# A nanobody interface with an Aureimonas PRC-barrel protein

The target is a PRC-barrel domain-containing protein from Aureimonas.

Target sequence: MTFRTLGLATTLAAFTFGASAQAQVVRIIELEDNVIVPAFNISVGELEKQALTDAAGNRIGDIEEVIGTAENGPTALVIDLENSDLDVIVPLERFQNTNGVLTVNMTPEELAALPAYDD

Starting nanobody: QLQLVESGGGLVQPGGSLRLSCEASGFTNNTDEMGWYRQAPGKQRELVAYIGSGDITYYADSVKGRFTISRDNAKNTVYLQMNSLRPEDTAIYYCAKIEFGSGESFDIYWGKGTPVTVSS

Here is the predicted structure of the unmutated complex.
């Protein structure tokens, strides 16, 4: 009977027919000041006030925002680079926080190549 | 319908090469602000290579000199040439498209990923 073949073939076809090449979207948002950044155990608002330097201690720019997802929390910082019109998105794992000073171990060329808000 | 279709992954020996492709369709500009991320088992997804407008490129330190990102605007395709592959390059590689909005929010669109295994 076709019911047994239909059940197997239809079930398999239905499973495979649900596959799609449609891109999955994840919204990246600005996190609110009271959200805790677990990597540094401080709030977004406190992190945004910290000094930002390279490994040699030279000022890099200002922290504009802490961004991430609603589900998983902070993932990156938006940095307003000194002497640049670009705001670059730097992954949070590139930073170290020591006594209120945030350090990133990246060259200016590496920073300028990261995804950036365009004006 | 927004689509990102990766191809080119597979099994390769250490020191070998693979070329990944990502064809984009349905976006306002199909080849700008695109990159490759990878996710190894038990790790977070990390940015590997990125190409913005004007052909400005970024590479993670772990892949510099070995990987090259490029694009073919006529084919709506971005490529990742991976040379001198190492076992630590084993991961699922995802094509990503960044769509900037107003303010600091944006969307990341992800393909389904293409697995790369580097093993002897």
């Amino acid at each position: 009977m076709t019911f047994r073949t239909l059940g197997l073939a239809t079930t398999l076809a239905a499973f495979t027919f649900g596959a799609s090449a449609q891109a999955q979207v994840v919204r990246i948002i600005e996190l609110e000041d009271n959200v805790i950044v677990p990597a540094f155990n401080i709030s977004v608002g406190e992190l945004e006030k910290q000094a930002l330097t390279d490994a040699a201690g030279n000022r890099i720019g200002d922290i504009e925002e802490v961004i991430g997802t609603a589900e998983n929390g902070p993932t990156a910082l938006v940095i307003d680079l000194e002497n640049s019109d670009l705001d670059v998105i730097v992954p949070l794992e590139r930073f170290q926080n020591t006594n209120g000073v945030l350090t990133v171990n990246m060259t200016p060329e590496e920073l300028a190549a990261l995804p950036a808000y365009d004006d | 319908q927004l689509q990102l279709v990766e191809s080119g992954g597979g099994l390769v020996q250490p020191g070998g090469s693979l070329r990944l492709s990502c064809e984009a369709s349905g976006f306002t500009n199909n080849t700008d602000e695109m990159g490759w991320y990878r996710q190894a088992p038990g790790k977070q997804r990390e940015l590997v290579a990125y190409i913005g407008s004007g052909d400005i490129t970024y590479y993670a330190d772990s892949v510099k000199g070995r990987f090259t990102i490029s694009r073919d605007n006529a084919k709506n395709t971005v490529y990742l040439q991976m040379n001198s592959l190492r076992p630590e390059d084993t991961a699922i590689y995802y094509c990503a498209k960044i769509e900037f909005g107003s303010g600091e929010s944006f969307d990341i669109y992800w393909g389904k990923g293409t697995p790369v295994t580097v093993s002897s």

All structures and binding outcomes here come from computation, and none has been measured.

## Aromatic contacts in CDR3 and CDR2

Round 1 puts tyrosine in place of Phe100 in the binder's CDR3, and the predicted effect is negative. Phenylalanine rests against the target's Ile89, Ala116 and Tyr117. The variant cannot be placed reliably, but its added hydroxyl may suit this largely nonpolar patch poorly. The starting design remains the baseline, the best so far, on which each new variant is built.

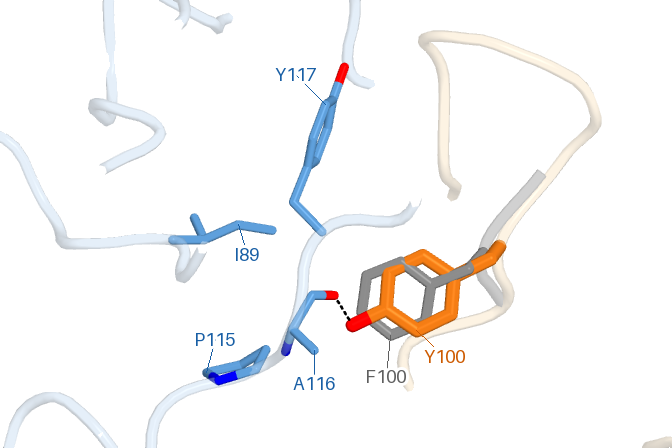
Tyrosine (orange) in place of binder Phe100 (gray), with target Ile89, Pro115, Ala116 and Tyr117 in blue. Here and below, any dashes link polar atoms that lie close in one sampled model; the text counts only contacts that most of the models share.

Round 2 combines tryptophan in place of Tyr50 in CDR2 with aspartate in place of Glu104 in CDR3. The calculation disfavors the pair. Tyr50 lies against target Pro115, while Glu104 sits near the like charges of target Glu30 and Glu65. Aspartate keeps that charge and tryptophan adds bulk, but their effects cannot be separated.

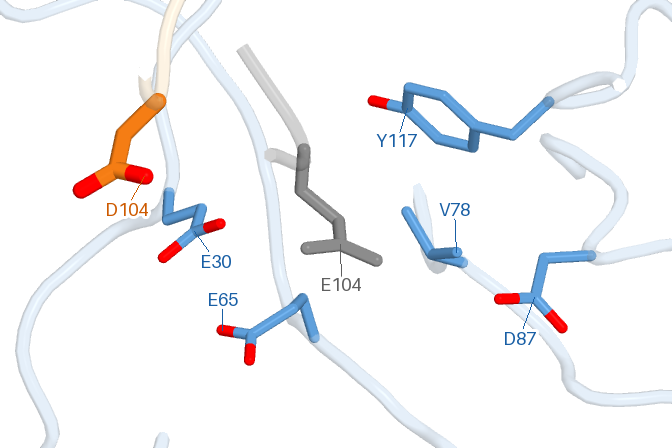
Aspartate in place of binder Glu104, overlaid on the baseline pose near target Glu30, Glu65 and Asp87.

In round 3, CDR3 receives tryptophan in place of Gly103 and isoleucine in place of Tyr109. This is predicted to be severely damaging. Gly103 only grazes target Tyr117, and Tyr109 covers target Ala23 and Val25. Lost glycine flexibility or a poorly fitting branched side chain could be responsible.

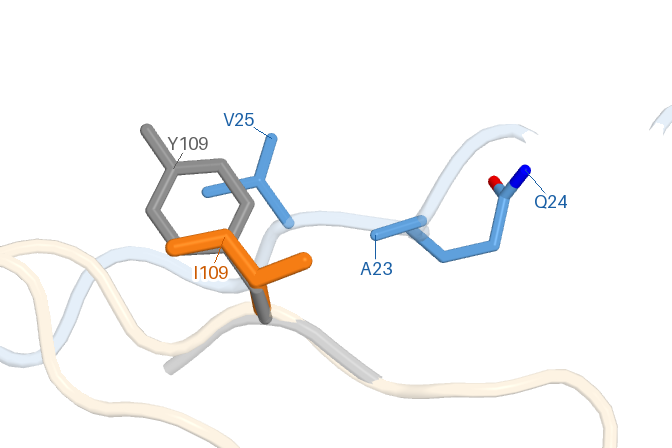
Isoleucine in place of binder Tyr109, overlaid on the baseline pose beside target Ala23, Gln24 and Val25.

Round 4 pairs tryptophan in place of Tyr50 with histidine in place of Phe106 in CDR3, and is predicted to destabilize the complex. Phe106 nestles among the target's Ile28, Ile67, Ile89 and Tyr117. A smaller, polar ring plausibly serves this hydrophobic cluster less well, although the CDR2 swap may contribute.

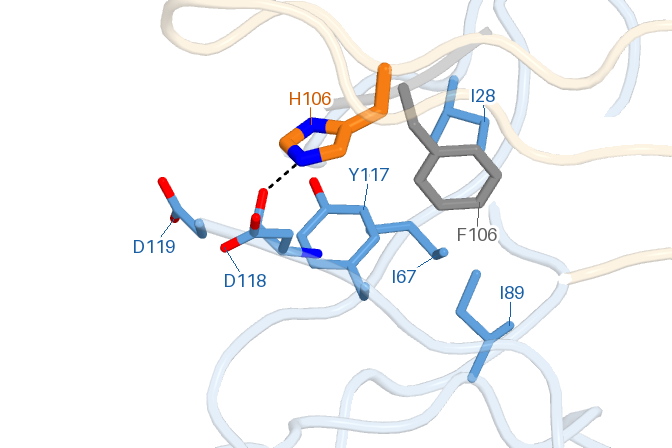
Histidine in place of binder Phe106, with target Ile28, Ile67, Ile89 and Tyr117.

## CDR1 and the two sides of CDR3

Round 5 tries serine in place of Asn29 in CDR1. The swap is predicted to be tolerated, with no clear gain, and is not kept. Neither side chain makes lasting contact with the target, which fits a neutral result.

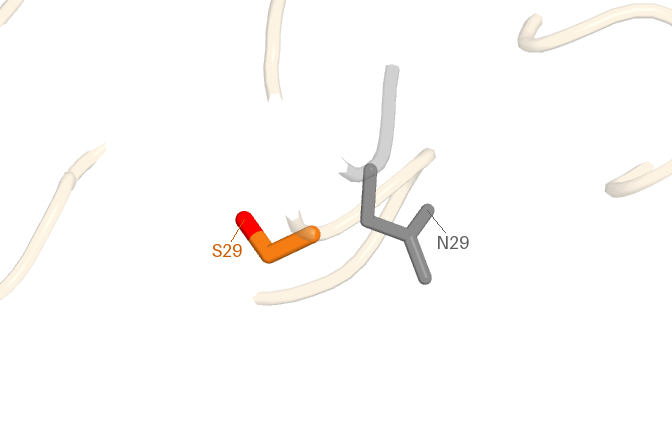
Serine in place of binder Asn29, with no target residue near enough to draw.

With arginine in place of Tyr109 in CDR3, round 6 is strongly disfavored by the calculation. The tyrosine's partners, target Ala23 and Val25, have nonpolar side chains that offer nothing to a charge. That mismatch is an inference, since no dependable arrangement emerges for the variant.

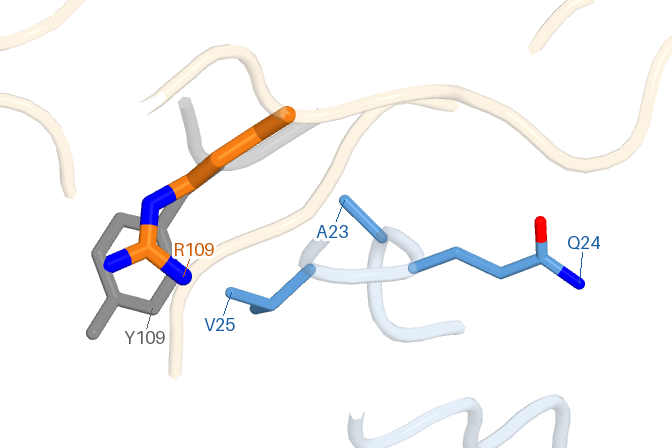
Arginine in place of binder Tyr109, beside target Ala23, Gln24 and Val25.

Round 7 uses tyrosine in place of Phe100 and histidine in place of Asp107, both in CDR3. The predicted effect is strongly negative. Asp107 touches target Val25 and forms a salt bridge with target Arg27, which histidine cannot reproduce. The loss exceeds that from tyrosine alone in round 1, suggesting that the aspartate matters.

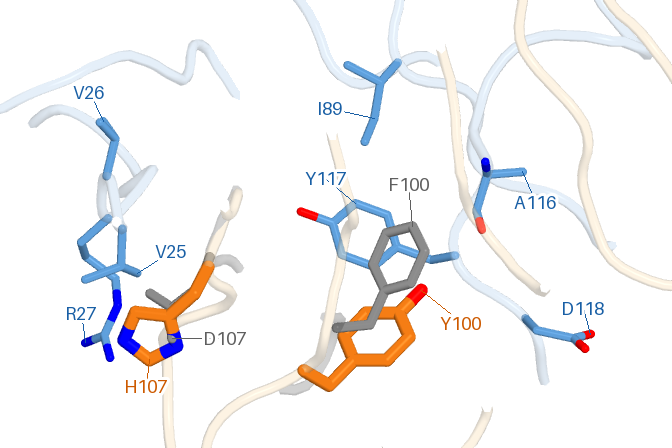
Tyrosine and histidine in place of binder Phe100 and Asp107, overlaid on the baseline pose with target Val25, Arg27, Ile89 and Tyr117.

Round 8 brings arginine in place of Ser53 in CDR2 and serine in place of Tyr109 in CDR3. The predicted effect is neutral, and the baseline stays. Arg53 just reaches target Asp118, where serine had no steady partner, and Ser109 only brushes target Ala23, Gln24 and Val25. The ring at binder position 109 therefore seems dispensable, unless Arg53 offsets its loss.

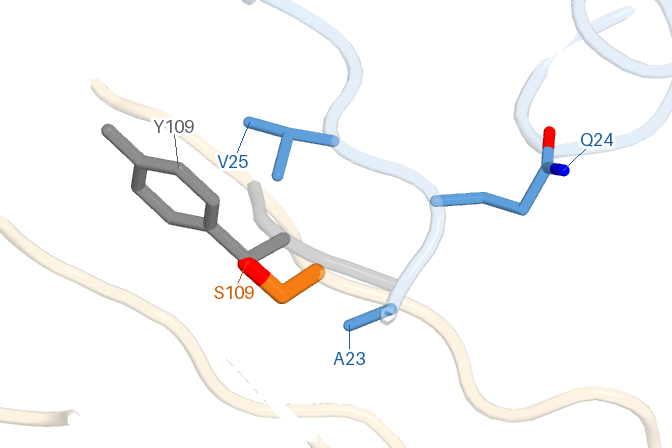
Serine in place of binder Tyr109, beside target Ala23, Gln24 and Val25.

Proline in place of Phe100, the CDR3 swap of round 9, is predicted to be damaging. It removes the aromatic ring that meets target Ile89, Ala116 and Tyr117, and it restricts the backbone. Either change could explain the result.

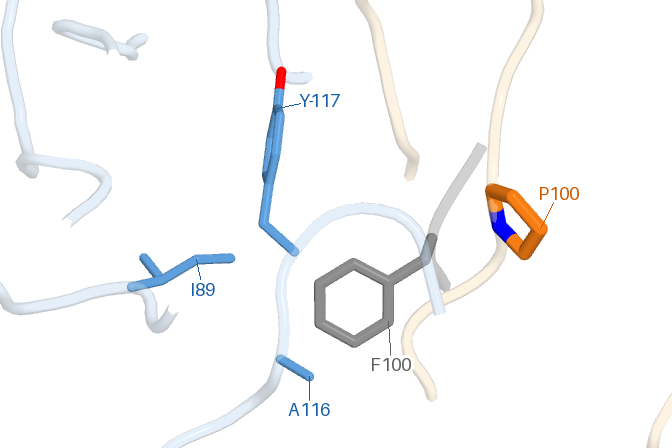
Proline in place of binder Phe100, with target Ile89, Ala116 and Tyr117.

## The CDR2 tyrosines and the CDR3 strand

Round 10 sets phenylalanine in place of Tyr58 in CDR2 and glutamate in place of Tyr109 in CDR3. Together they are predicted to destabilize the complex greatly. Tyr58 hydrogen-bonds to target Arg94 and leans on target Met106, Ala113 and Leu114. Phenylalanine lacks the hydroxyl, while glutamate brings charge to a nonpolar spot, so both swaps may carry a cost.

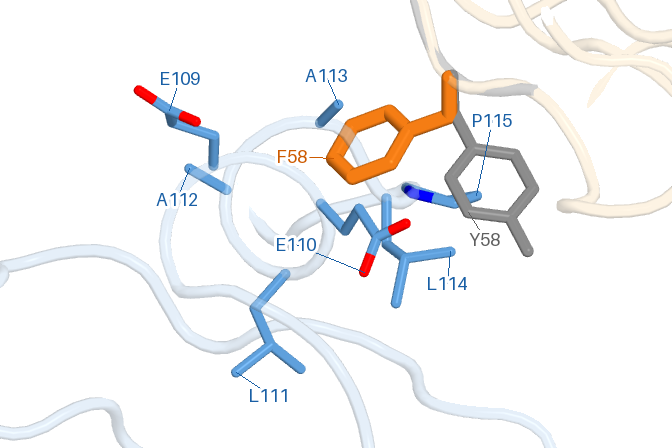
Phenylalanine in place of binder Tyr58, overlaid on the baseline pose near target Glu110, Ala113 and Leu114.

Round 11 has arginine in place of Tyr58 and glutamate in place of Ile108, a binder variant that the calculation heavily disfavors. Ile108 pairs its backbone with target Val26 and contacts target Ile28. Both swaps put charges into hydrophobic contacts, a likely penalty that cannot be assigned to either alone.

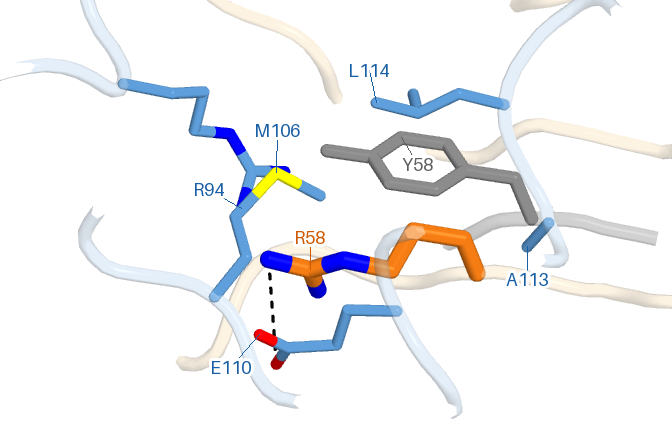
Arginine in place of binder Tyr58, with target Arg94, Met106, Ala113 and Leu114.

In round 12 the binder takes lysine in place of Tyr50 and glutamine in place of Asp107. The combination is predicted to be highly damaging. It gives up both the ring against target Pro115 and the negative charge facing target Arg27. These losses may add up, though the variant's own contacts are uncertain.

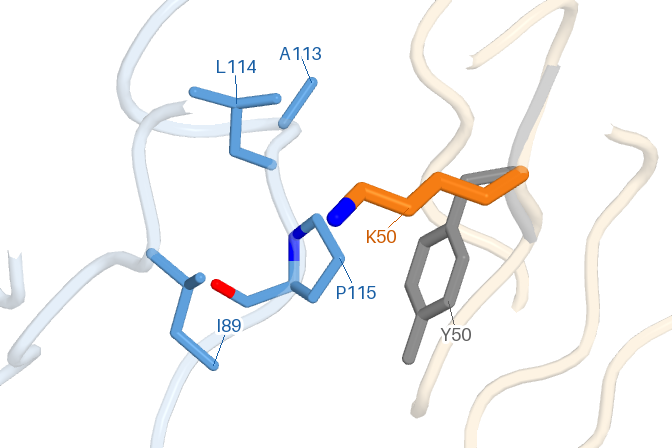
Lysine in place of binder Tyr50, overlaid on the baseline pose near target Leu114 and Pro115.

## The middle of CDR3

Round 13 introduces phenylalanine in place of Thr57 in CDR2 and leucine in place of Glu104 in CDR3, with a sharply negative predicted effect. Thr57 makes only glancing contact with target Ala113. Leucine removes a like charge near target Glu30 and Glu65 but offers these acids no partner. That, or the new bulk in CDR2, may outweigh any relief.

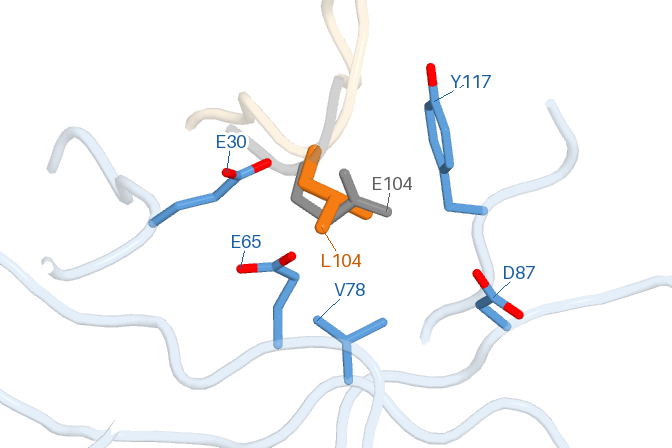
Leucine in place of binder Glu104, with target Glu30, Glu65, Val78 and Asp87.

Round 14 enlarges two CDR3 residues, with tyrosine in place of Gly103 and tryptophan in place of Phe106. The calculation disfavors the result. Tryptophan may overfill the space among target Ile28, Ile67 and Ile89, or the loop may need its glycine. There is no trustworthy structure to settle the question.

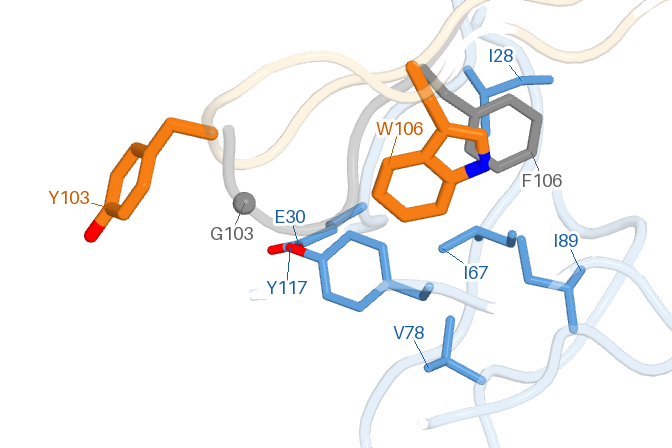
Tyrosine and tryptophan in place of binder Gly103 and Phe106, with target Ile28, Ile67, Ile89 and Tyr117.

Round 15 puts arginine in place of Glu104 and threonine in place of Ser105 in CDR3. The pair is predicted to be advantageous and becomes the baseline. Where glutamate faced like charges, Arg104 forms salt bridges with target Asp87 and Asp119 and lies along target Glu30, Glu65 and Tyr117. It keeps a backbone hydrogen bond to Tyr117 and adds one to Glu30. Binder Thr105 makes the same faint contacts as serine, so charge complementarity is the likelier explanation.

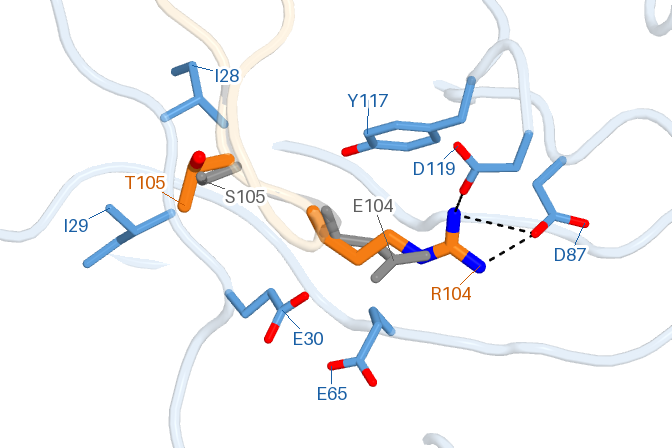
Arginine and threonine in place of binder Glu104 and Ser105, with target Glu30, Glu65, Asp87 and Asp119.

Round 16 combines serine in place of Asn29 in CDR1 with serine in place of Thr105 in CDR3. The calculation favors this variant, and both swaps are carried forward. Binder Ser29 has no steady partner and Ser105 only skims target Arg27, Ile28 and Ile29, so their own contacts do not explain the gain. Binder Arg104, however, adds a salt bridge with target Glu64. This design differs from the neutral variant of round 5 only by Arg104, which supports crediting arginine for the advance over the start.

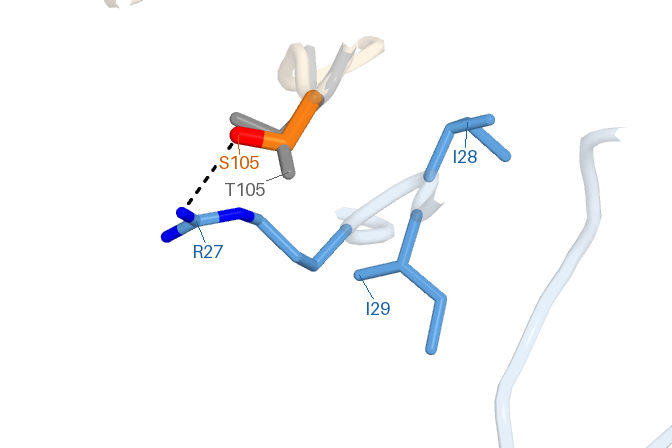
Serine in place of binder Thr105, beside target Arg27, Ile28 and Ile29.

## The flanks of the interface

Round 17, with arginine in place of Ile56 in CDR2, is predicted to stabilize the complex and gives a new baseline. Isoleucine rested on target Ala113, whereas arginine hydrogen-bonds to the backbone of target Leu114. Elsewhere, binder Arg104 regains its backbone hydrogen bond to target Glu30, and binder Phe100 loses touch with target Ile89. The polar contacts appear to outweigh the lost packing.

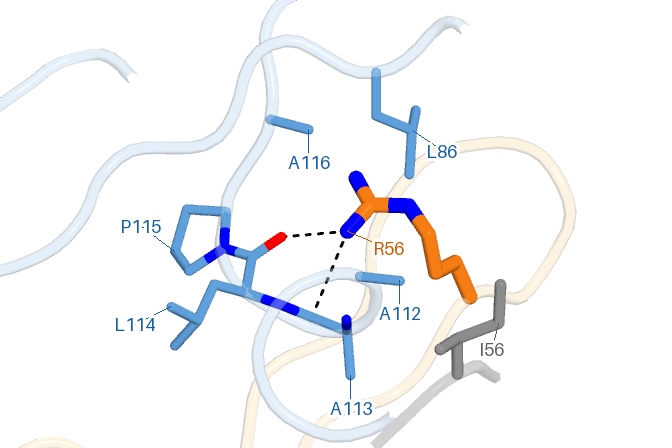
Arginine in place of binder Ile56, with target Ala113, Leu114 and Pro115.

Round 18 tries lysine in place of Tyr109 in CDR3. The predicted effect is strongly negative, and the swap is dropped. Lysine still meets target Val25 but no longer Ala23. Binder Leu2 also loses its backbone hydrogen bond with target Ala23, and binder Gln3 its contact with target Ala21. A long, charged side chain here seems to unsettle the neighboring framework contacts.

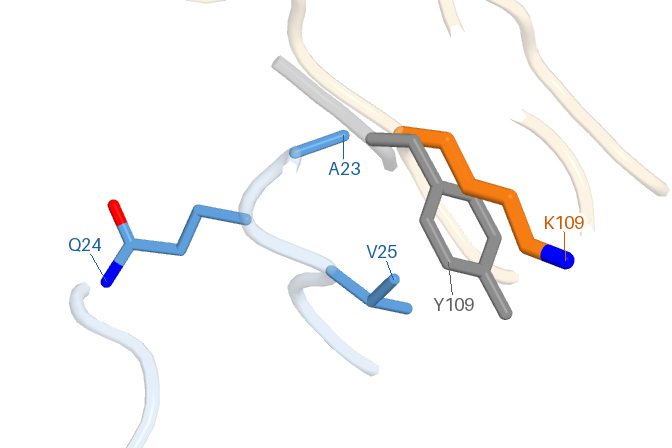
Lysine in place of binder Tyr109, beside target Ala23, Gln24 and Val25.

## The whole interface

The best design is that of round 17, which the calculation strongly favors over the start. It carries Ser29, Arg56 and Arg104, and its interface is modelled with confidence.

Final nanobody: QLQLVESGGGLVQPGGSLRLSCEASGFTSNTDEMGWYRQAPGKQRELVAYIGSGDRTYYADSVKGRFTISRDNAKNTVYLQMNSLRPEDTAIYYCAKIEFGSGRSFDIYWGKGTPVTVSS

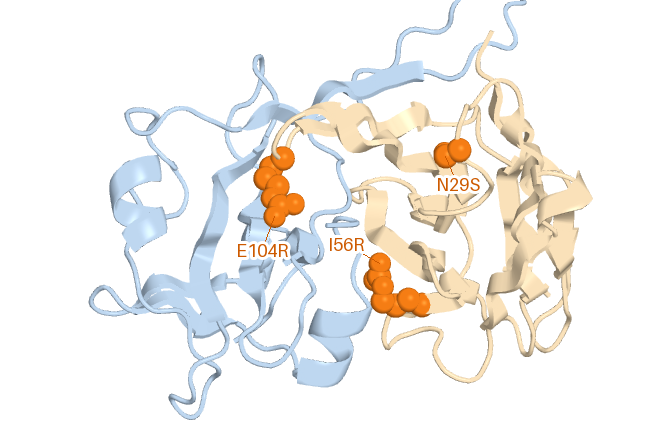
The final complex, with the target pale blue, the binder pale orange and side chains that differ from the start as orange spheres.

The predictions favor a binder whose Phe106, Ile108 and Trp110 pair backbone to backbone with target Ile28, Val26 and Gln24. Along this strand they favor phenylalanine at 106, a nonpolar side chain at 108 and aspartate at 107 facing target Arg27, although these preferences rest on paired swaps. The same caution applies to keeping binder Gly103 and the CDR2 tyrosines at 50 and 58.

The clearest predicted gains come from arginine at binder position 104, within the target's acidic patch, and at 56, within reach of the backbone of target Leu114. At binder position 100, phenylalanine is preferred to tyrosine or proline. Position 109 suits tyrosine and may accept serine, but every variant with a charge there is strongly disfavored. Overall, the predictions favor positive charge toward the target's acidic patch and argue against putting charge into its nonpolar contacts.